# Fitting a minibinder to the NAS-38 protease domain

The target is the peptidase M12A domain of NAS-38, a zinc metalloproteinase from Caenorhabditis elegans. The site is its catalytic cleft, where a 73-residue minibinder pairs one of its strands with the cleft's edge.

Target sequence: RKIGRNPLYKKWDTRGPISFDYAESIPFQTRQKIRSAMLLWQQHTCLRFEEGGPNVDRLEFFDGGGCSSFVGRVGGTQGISISTPGCDVVGIISHEIGHALGIFHEQARPDQERHIAINYNNIPLSRWNNFQAVGENHAETYNLPYDTGSVMHYGPYGFASDPYTPTIRTLERVQQSTIGQRAGPSFLDYQAINMAYGCT

Starting binder sequence: EGVFFEVLPKGAVLVTVRFRKGDFEDDLFDIVNPRTGTVYPFYAWNPDPDEDEEIYFFFEFDGDNVSFRFERR

The predicted pose of the binder on its target:
């Protein structure tokens, strides 16, 4: 899913910066990586983040023993879990921030079938919902192309029952090596946020 | 396999998850406030689960606000 126009997933107020803090469970070195991930989003969009900002609606980074986020603004303090070790990588943190900004996974786009093939025979039934495309009335793509290089796209072996067989194959073969990258947000990831939040 | 939802007293929601070692992709859970029906999409992943470890997410609601905490057992 993406930032939607008919959403259960509210956008942040951009008239001022988005407030965030760290819980004590986040060590110094992880805080530096979180700042780096925030800077990636900030440098390529109109969004601004303020550590220790005054707003009631805010992000709180904490170590919950894994990686987690709500999608979009839920109201009040909302946690993003970044474990150390495990999730303390700039690309993974950028992915979780992307969720908090309102971005679902790229492979859930309504136009999924034009770009990838899902091997459901290699996915446990209880996890099939993670691969199903959403309907057009529940997603907004802003007419941006499907992005196999998105930081929000699953890799080729997500939830594979047989770990040596891909669960996702790209229809254009050269794109197979790009899915699942966690170096940081792609150009199109930034563009989706910029369109959703009305940045220029 | 491994995902279980329960509404607790006072309207909190418990999600019990067994994460499999080697799954490096986050799962989507639609967390519903049982009083208001508001849906909160939530993604979670545990990069290094112990064998037989269950993870408990407790979601608490205050009007339209939601918070969560995480417990291993």
């Amino acid at each position: 899913r993406k930032i939607g126009r008919n959403p259960l997933y509210k956008k942040w107020d951009t008239r001022g910066p988005i407030s965030f803090d760290y819980a004590e469970s986040i060590p110094f070195q992880t805080r530096q990586k979180i700042r780096s991930a925030m800077l990636l989003w900030q440098q390529h969009t109109c969004l601004r983040f303020e550590e220790g900002g005054p707003n009631v609606d805010r992000l709180e980074f904490f170590d919950g023993g894994g990686c987690s986020s709500f999608v979009g603004r839920v109201g009040g303090t909302q946690g993003i879990s970044i474990s150390t070790p495990g999730c303390d990588v700039v690309g993974i943190i950028s992915h979780e921030i992307g969720h908090a900004l309102g971005i679902f996974h790229e492979q859930a786009r309504p136009d999924q079938e034009r770009h990838i093939a899902i091997n459901y025979n290699n996915i446990p039934l209880s996890r099939w919902n993670n691969f199903q495309a959403v309907g057009e009335n529940h997603a907004e793509t802003y007419n941006l192309p499907y992005d196999t290089g998105s930081v929000m796209h699953y890799g080729p072996y997500g939830f594979a029952s047989d770990p040596y067989t891909p669960t996702i194959r790209t229809l254009e073969r050269v794109q197979q090596s790009t899915i699942g990258q966690r170096a940081g947000p792609s150009f199109l990831d930034y563009q989706a946020i910029n369109m959703a939040y009305g940045c220029t | 396999e491994g995902v279980f939802f329960e509404v607790l007293p006072k309207g909190a929601v418990l999600v019990t998850v067994r994460f499999r070692k080697g799954d490096f992709e986050d799962d989507l859970f639609d967390i519903v406030n049982p009083r208001t029906g508001t849906v909160y999409p939530f993604y979670a992943w545990n990069p290094d689960p112990d064998e037989d470890e269950e993870i408990y997410f407790f979601f608490e609601f205050d009007g339209d606000n939601v918070s969560f905490r995480f417990e291993r057992r």

The target's cleft holds the zinc-site histidines H95, H99 and H105 and the catalytic E96. Target C67 to V71 form the edge, with R127 and F159 across from it. All structures and changes in binding described here are predictions, not measurements. Each design mutates the parent sequence, meaning the best binder so far.

## Design 1: D23→S

Binder loop residue D23 rests against target F159. With serine here, predicted binding is reduced, and the mutation is dropped. Serine still touches target F159, so the local contacts do not explain the loss.

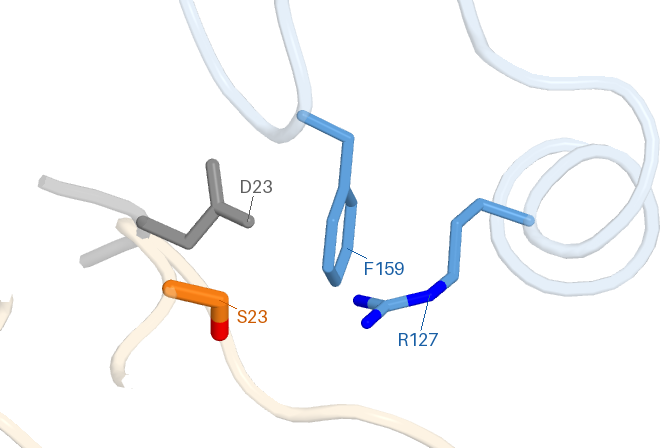
D23→S beside target R127 and F159, with the old side chain gray, the new one orange and target residues blue. Here and below, any dashes link polar atoms that lie close in one sampled model; a bond that most other predictions lack is treated as absent in the text.

## Design 2: Y40→W

Y40, on binder strand 4, lies against target F70 and V74. Tryptophan reduces predicted binding, so tyrosine stays. The larger ring keeps both partners and reaches target L8, but its bulk may fit less comfortably.

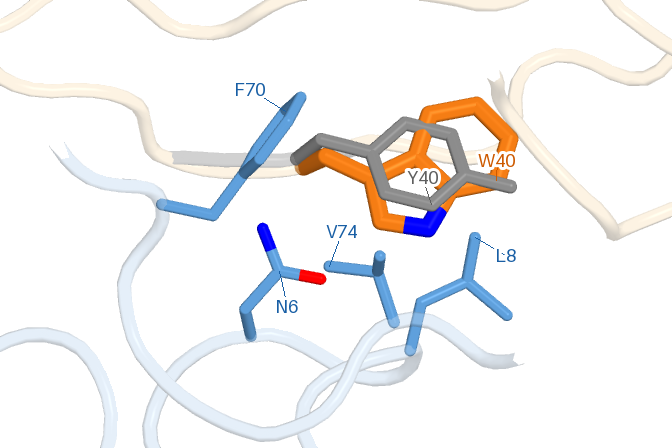
Y40→W with target N6, L8, F70 and V74.

## Design 3: D27→T, Y43→H and F70→S

Binder D27 forms a salt bridge with target R127 and contacts N130 and F159. Binder Y43 sits among target V71, H99, F104 and H105, while binder F70 covers target G64 and G65.

Predicted binding is essentially unchanged, and the parent sequence stands. The binder shifts: its T27 makes little contact, H43 hydrogen-bonds to target E96, and S70 to the backbone of target G64. Gains and losses may cancel.

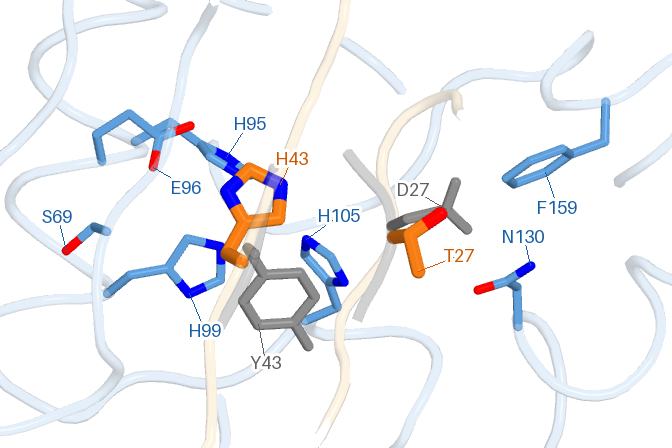
Y43→H and D27→T with target E96, H99, N130 and F159.

## Design 4: F68→Y

On binder strand 6, F68 meets target F62, F70 and G79. Predicted binding is probably reduced by tyrosine, and the design is set aside. The new hydroxyl bonds to target E60 while the ring loses target F70, possibly a poor exchange.

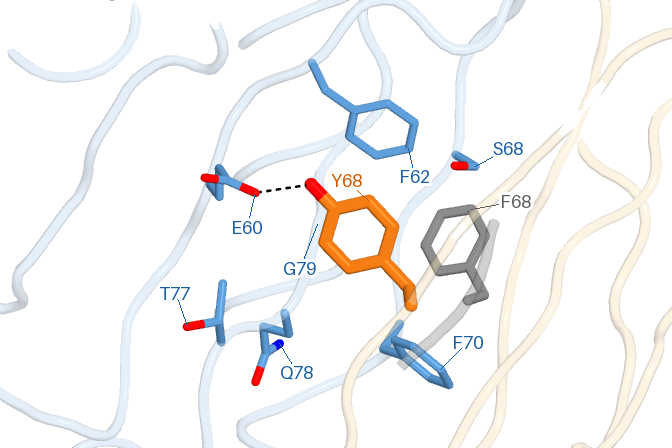
F68→Y among target E60, F62, F70, Q78 and G79.

## Design 5: W45→S

W45, on binder strand 4, pairs its backbone with target C67 and presses its ring against target C67 and I92. Serine greatly improves predicted binding and enters the parent sequence. It preserves the pairing and adds a hydrogen bond to the backbone of target C67. That bond does not always persist in later designs, so relief of crowding is the likelier explanation.

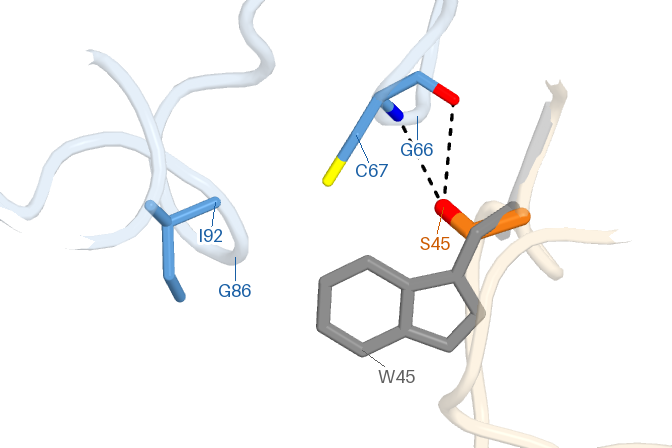
W45→S with target G66, C67, G86 and I92.

## Design 6: D23→T, D27→P and P47→Y

Binder D23 touches target F159, D27 pairs with target R127 and N130, and loop residue P47 now lies against target G65. Predicted binding is greatly reduced, and none of the mutations is kept.

Binder T23 retains its contact and Y47 gains neighbors, but P27 loses the salt bridge and hydrogen bond. Proline may also distort binder strand 3, although its effect is not isolated.

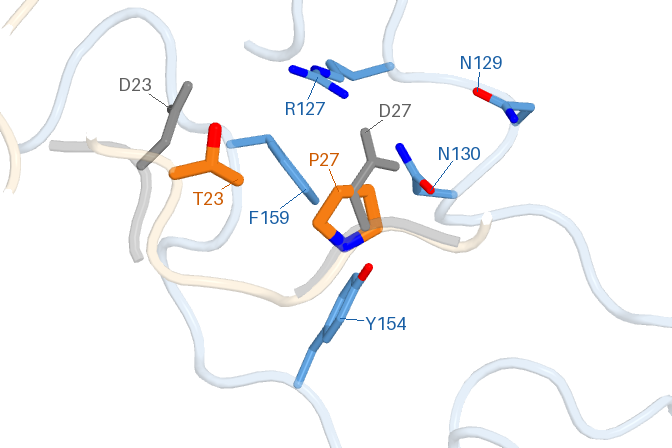
D27→P and D23→T near target R127, N130 and F159.

## Design 7: F42→N

Binder F42, on strand 4, lies across target S68, S69 and F70. Asparagine sharply reduces predicted binding and is discarded. It trades those contacts for a hydrogen bond to target Y9, which suggests that nonpolar coverage of the cleft's edge matters more.

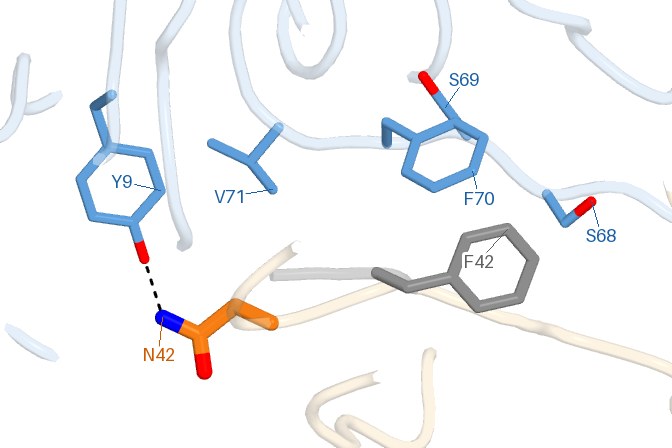
F42→N with target Y9, S68, S69 and F70.

## Design 8: D27→V, N65→R and F68→Y

Binder D27 holds its salt bridge to target R127. On binder strand 6, N65 grazes target G75 and G76, and F68 meets target F62, F70 and G79. Predicted binding is improved, and all three mutations join the parent sequence.

Binder V27 nestles against target R127, N130 and F159, and R65 reaches target G76. Binder Y68 now keeps target F70 and hydrogen-bonds to target S68 and G79. This may suit tyrosine better than its arrangement in design 4, but no single mutation can be credited.

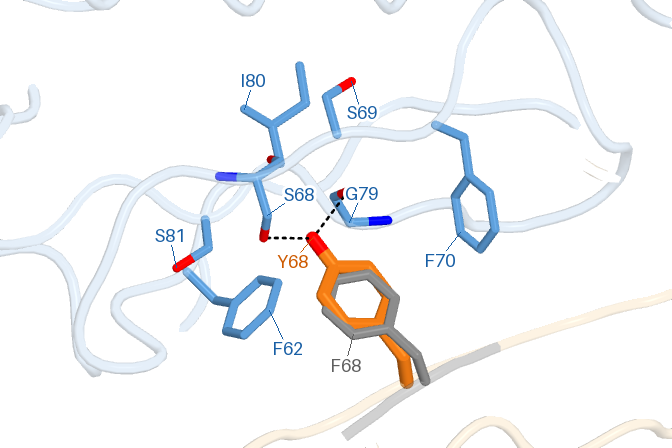
F68→Y with target F62, S68, F70 and G79.

## Design 9: R65→L

Binder R65 leans on target G76. Leucine leaves predicted binding about the same, so arginine remains. The new side chain only brushes target G75 and G76, suggesting that neither charge nor close contact matters much here.

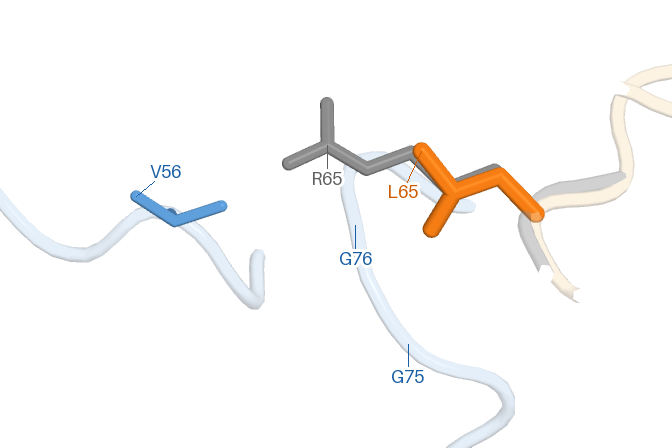
R65→L near target V56, G75 and G76.

## Design 10: F70→V

Binder F70, on strand 6, now spreads over target F62, G64 to G66 and S81. With valine, predicted binding is improved, and this becomes the parent sequence. Valine keeps only target F62 and G64, while binder P47 gains target C67 and C87. A compact side chain may let the neighboring loop settle against the target.

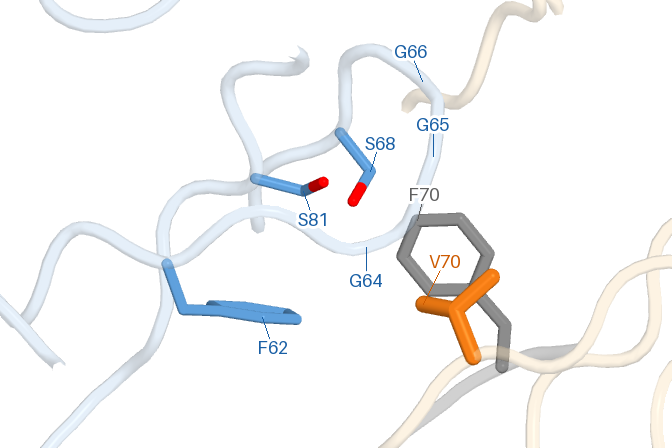
Binder F70→V with target F62, G64, G65, G66 and S81.

## Design 11: R65→Y

In this parent sequence, R65 contacts target G75 and G76. Predicted binding is effectively unchanged by tyrosine, which is not adopted. Its ring meets the same glycines, again pointing to a tolerant position.

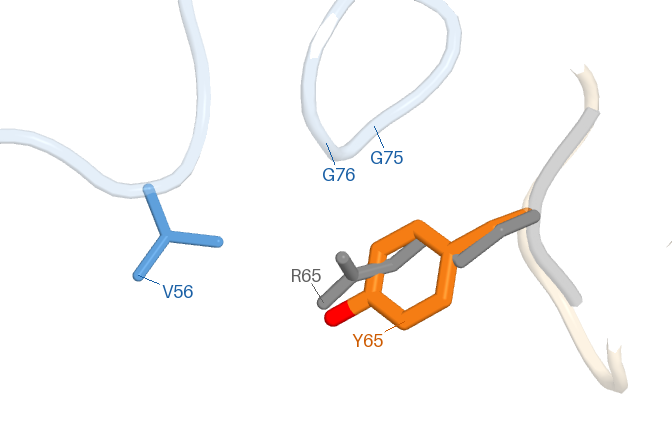
R65→Y beside target V56, G75 and G76.

## Design 12: R18→A, D26→T and V66→M

R18, on binder strand 2, bonds through its backbone to target R127. Binder loop residue D26 hydrogen-bonds to target H95, H99 and H105, and V66 touches target F70 and V74. Together the mutations greatly reduce predicted binding and are dropped.

Binder A18 and M66 preserve their contacts, but T26 loses the histidine bonds, and neighboring E25 loses its salt bridge to target R182. Removing the carboxylate from the zinc site is the likeliest cause, though it is not tested alone.

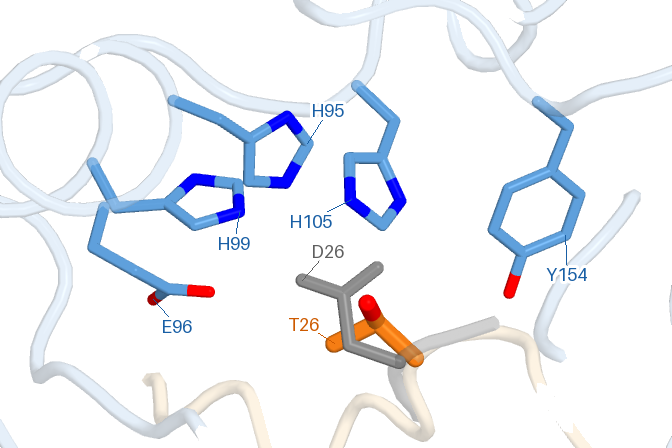
D26→T with target H95, E96, H99, H105 and Y154.

## Design 13: Y40→F

Binder Y40 still rests on target F70 and V74. Removing its hydroxyl leaves predicted binding about level, and the parent sequence is retained. Phenylalanine makes the same contacts, so the ring appears to do the work.

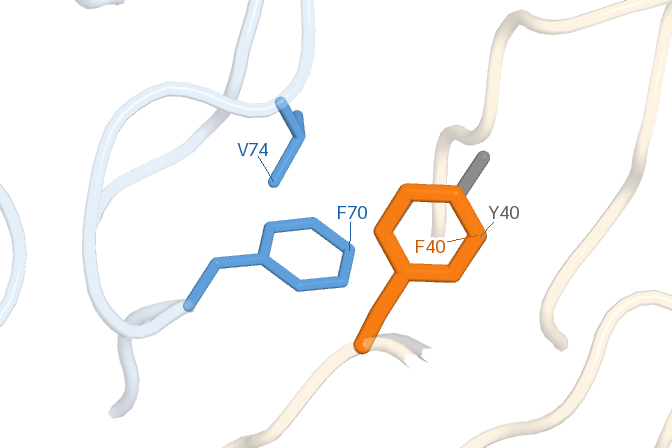
Y40→F against target F70 and V74.

## Design 14: E25→V

Binder loop residue E25 lies against target Y154 and F159, bonds to the backbone of target G155 and forms a salt bridge with target R182. Predicted binding is reduced with valine, so glutamate stays. Valine keeps the aromatic neighbors but loses the polar interactions, which probably accounts for the decline.

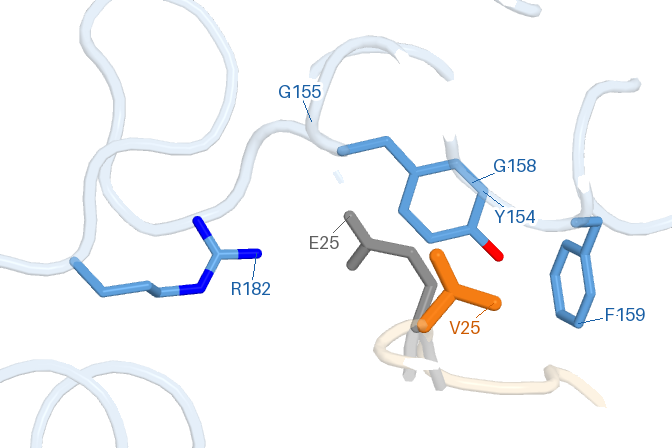
E25→V among target Y154, G155, G158, F159 and R182.

## Design 15: E1→M, D26→E and P49→D

Among these binder loop residues, E1 skims target S126, D26 engages the target's histidines, and P49 has no lasting contact. Predicted binding is essentially unchanged, and nothing is carried forward.

Binder M1 touches target L125 and S126, D49 remains free, and E26 reproduces the histidine bonds. Either length of acidic side chain seems acceptable at the zinc site.

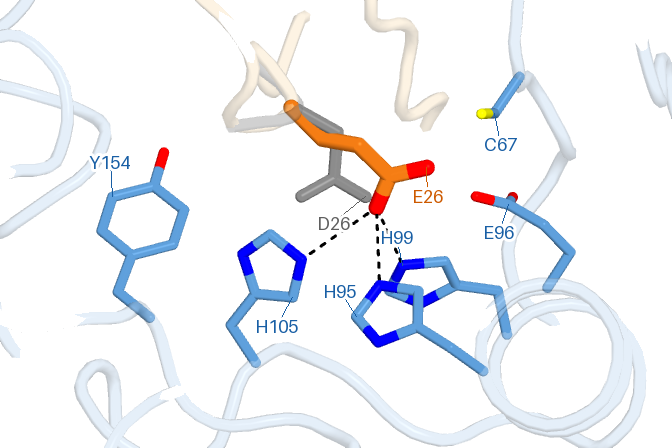
D26→E with target H95, E96, H99, H105 and Y154.

## Design 16: D23→S

Binder D23 contacts target F159 in the current parent sequence too. This time serine leaves predicted binding roughly unchanged, and aspartate is kept. Serine scarcely reaches target F159. The contrast with design 1 suggests that its effect depends on the surrounding sequence.

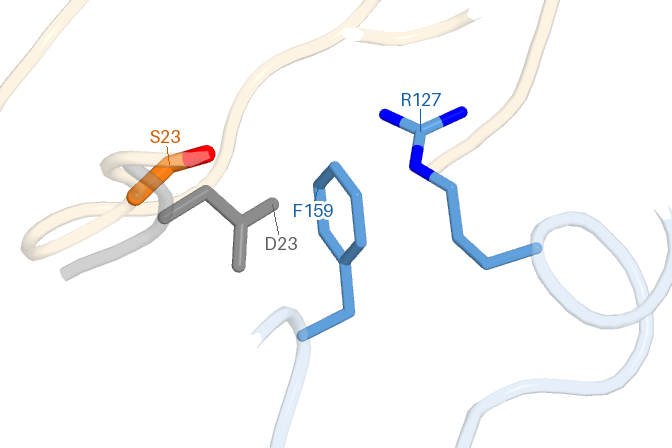
D23→S near target R127 and F159.

## Design 17: S45→D, N46→G and Y68→I

Binder S45 pairs with target C67, N46 lightly touches target G65 and G66, and Y68 contacts target F62, S68, F70 and G79. Predicted binding is greatly reduced, so the parent sequence stands.

The binder shifts, with its D45 still paired and G46 making little contact. Binder I68 keeps target F62 and F70 but loses the tyrosine's hydrogen bonds. That loss, a new charge in the cleft and a more flexible strand could each contribute.

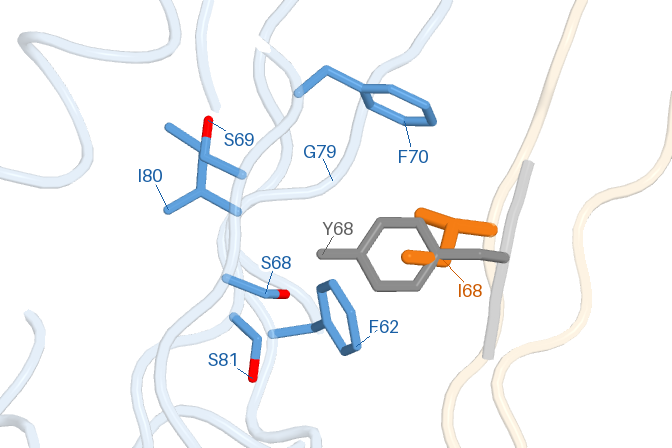
Y68→I with target F62, S68, F70 and G79.

## What the target wants from a binder

Design 10 is the best overall, with predicted binding greatly improved over the start. It carries D27→V, W45→S, N65→R, F68→Y and F70→V.

Final binder sequence: EGVFFEVLPKGAVLVTVRFRKGDFEDVLFDIVNPRTGTVYPFYASNPDPDEDEEIYFFFEFDGDRVSYRVERR

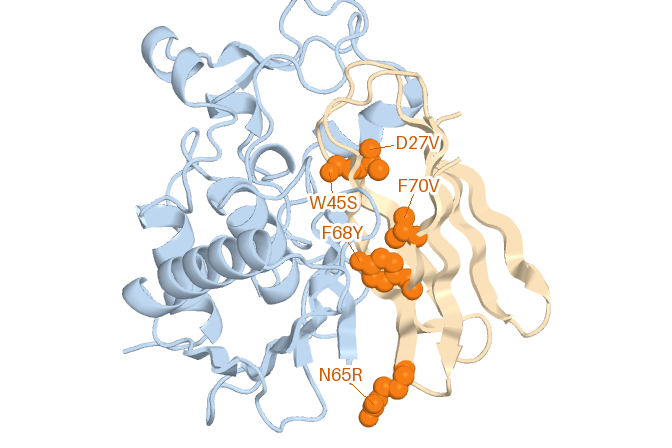
The final complex, with the target pale blue, the binder pale orange and side chains that differ from the start as orange spheres.

The predictions favor a binder strand paired along target C67 to V71 through binder positions 41, 43 and 45. On that strand they favor phenylalanine at 42, tyrosine or phenylalanine at 40, and a small serine at 45. They also favor an acidic binder loop, with E25 reaching target R182 and aspartate or glutamate at 26 facing the target's histidines.

Elsewhere in the binder, compact valine is preferred to phenylalanine at 70. V27 and a hydrogen-bonding Y68 are supported only as part of a combination, and position 65 accepts varied side chains.

The predictions argue against tryptophan at binder position 40 or 45, asparagine at 42 and valine at 25. Threonine at 26, proline at 27, aspartate at 45, glycine at 46 and isoleucine at 68 also warrant caution, though each appears only alongside other mutations.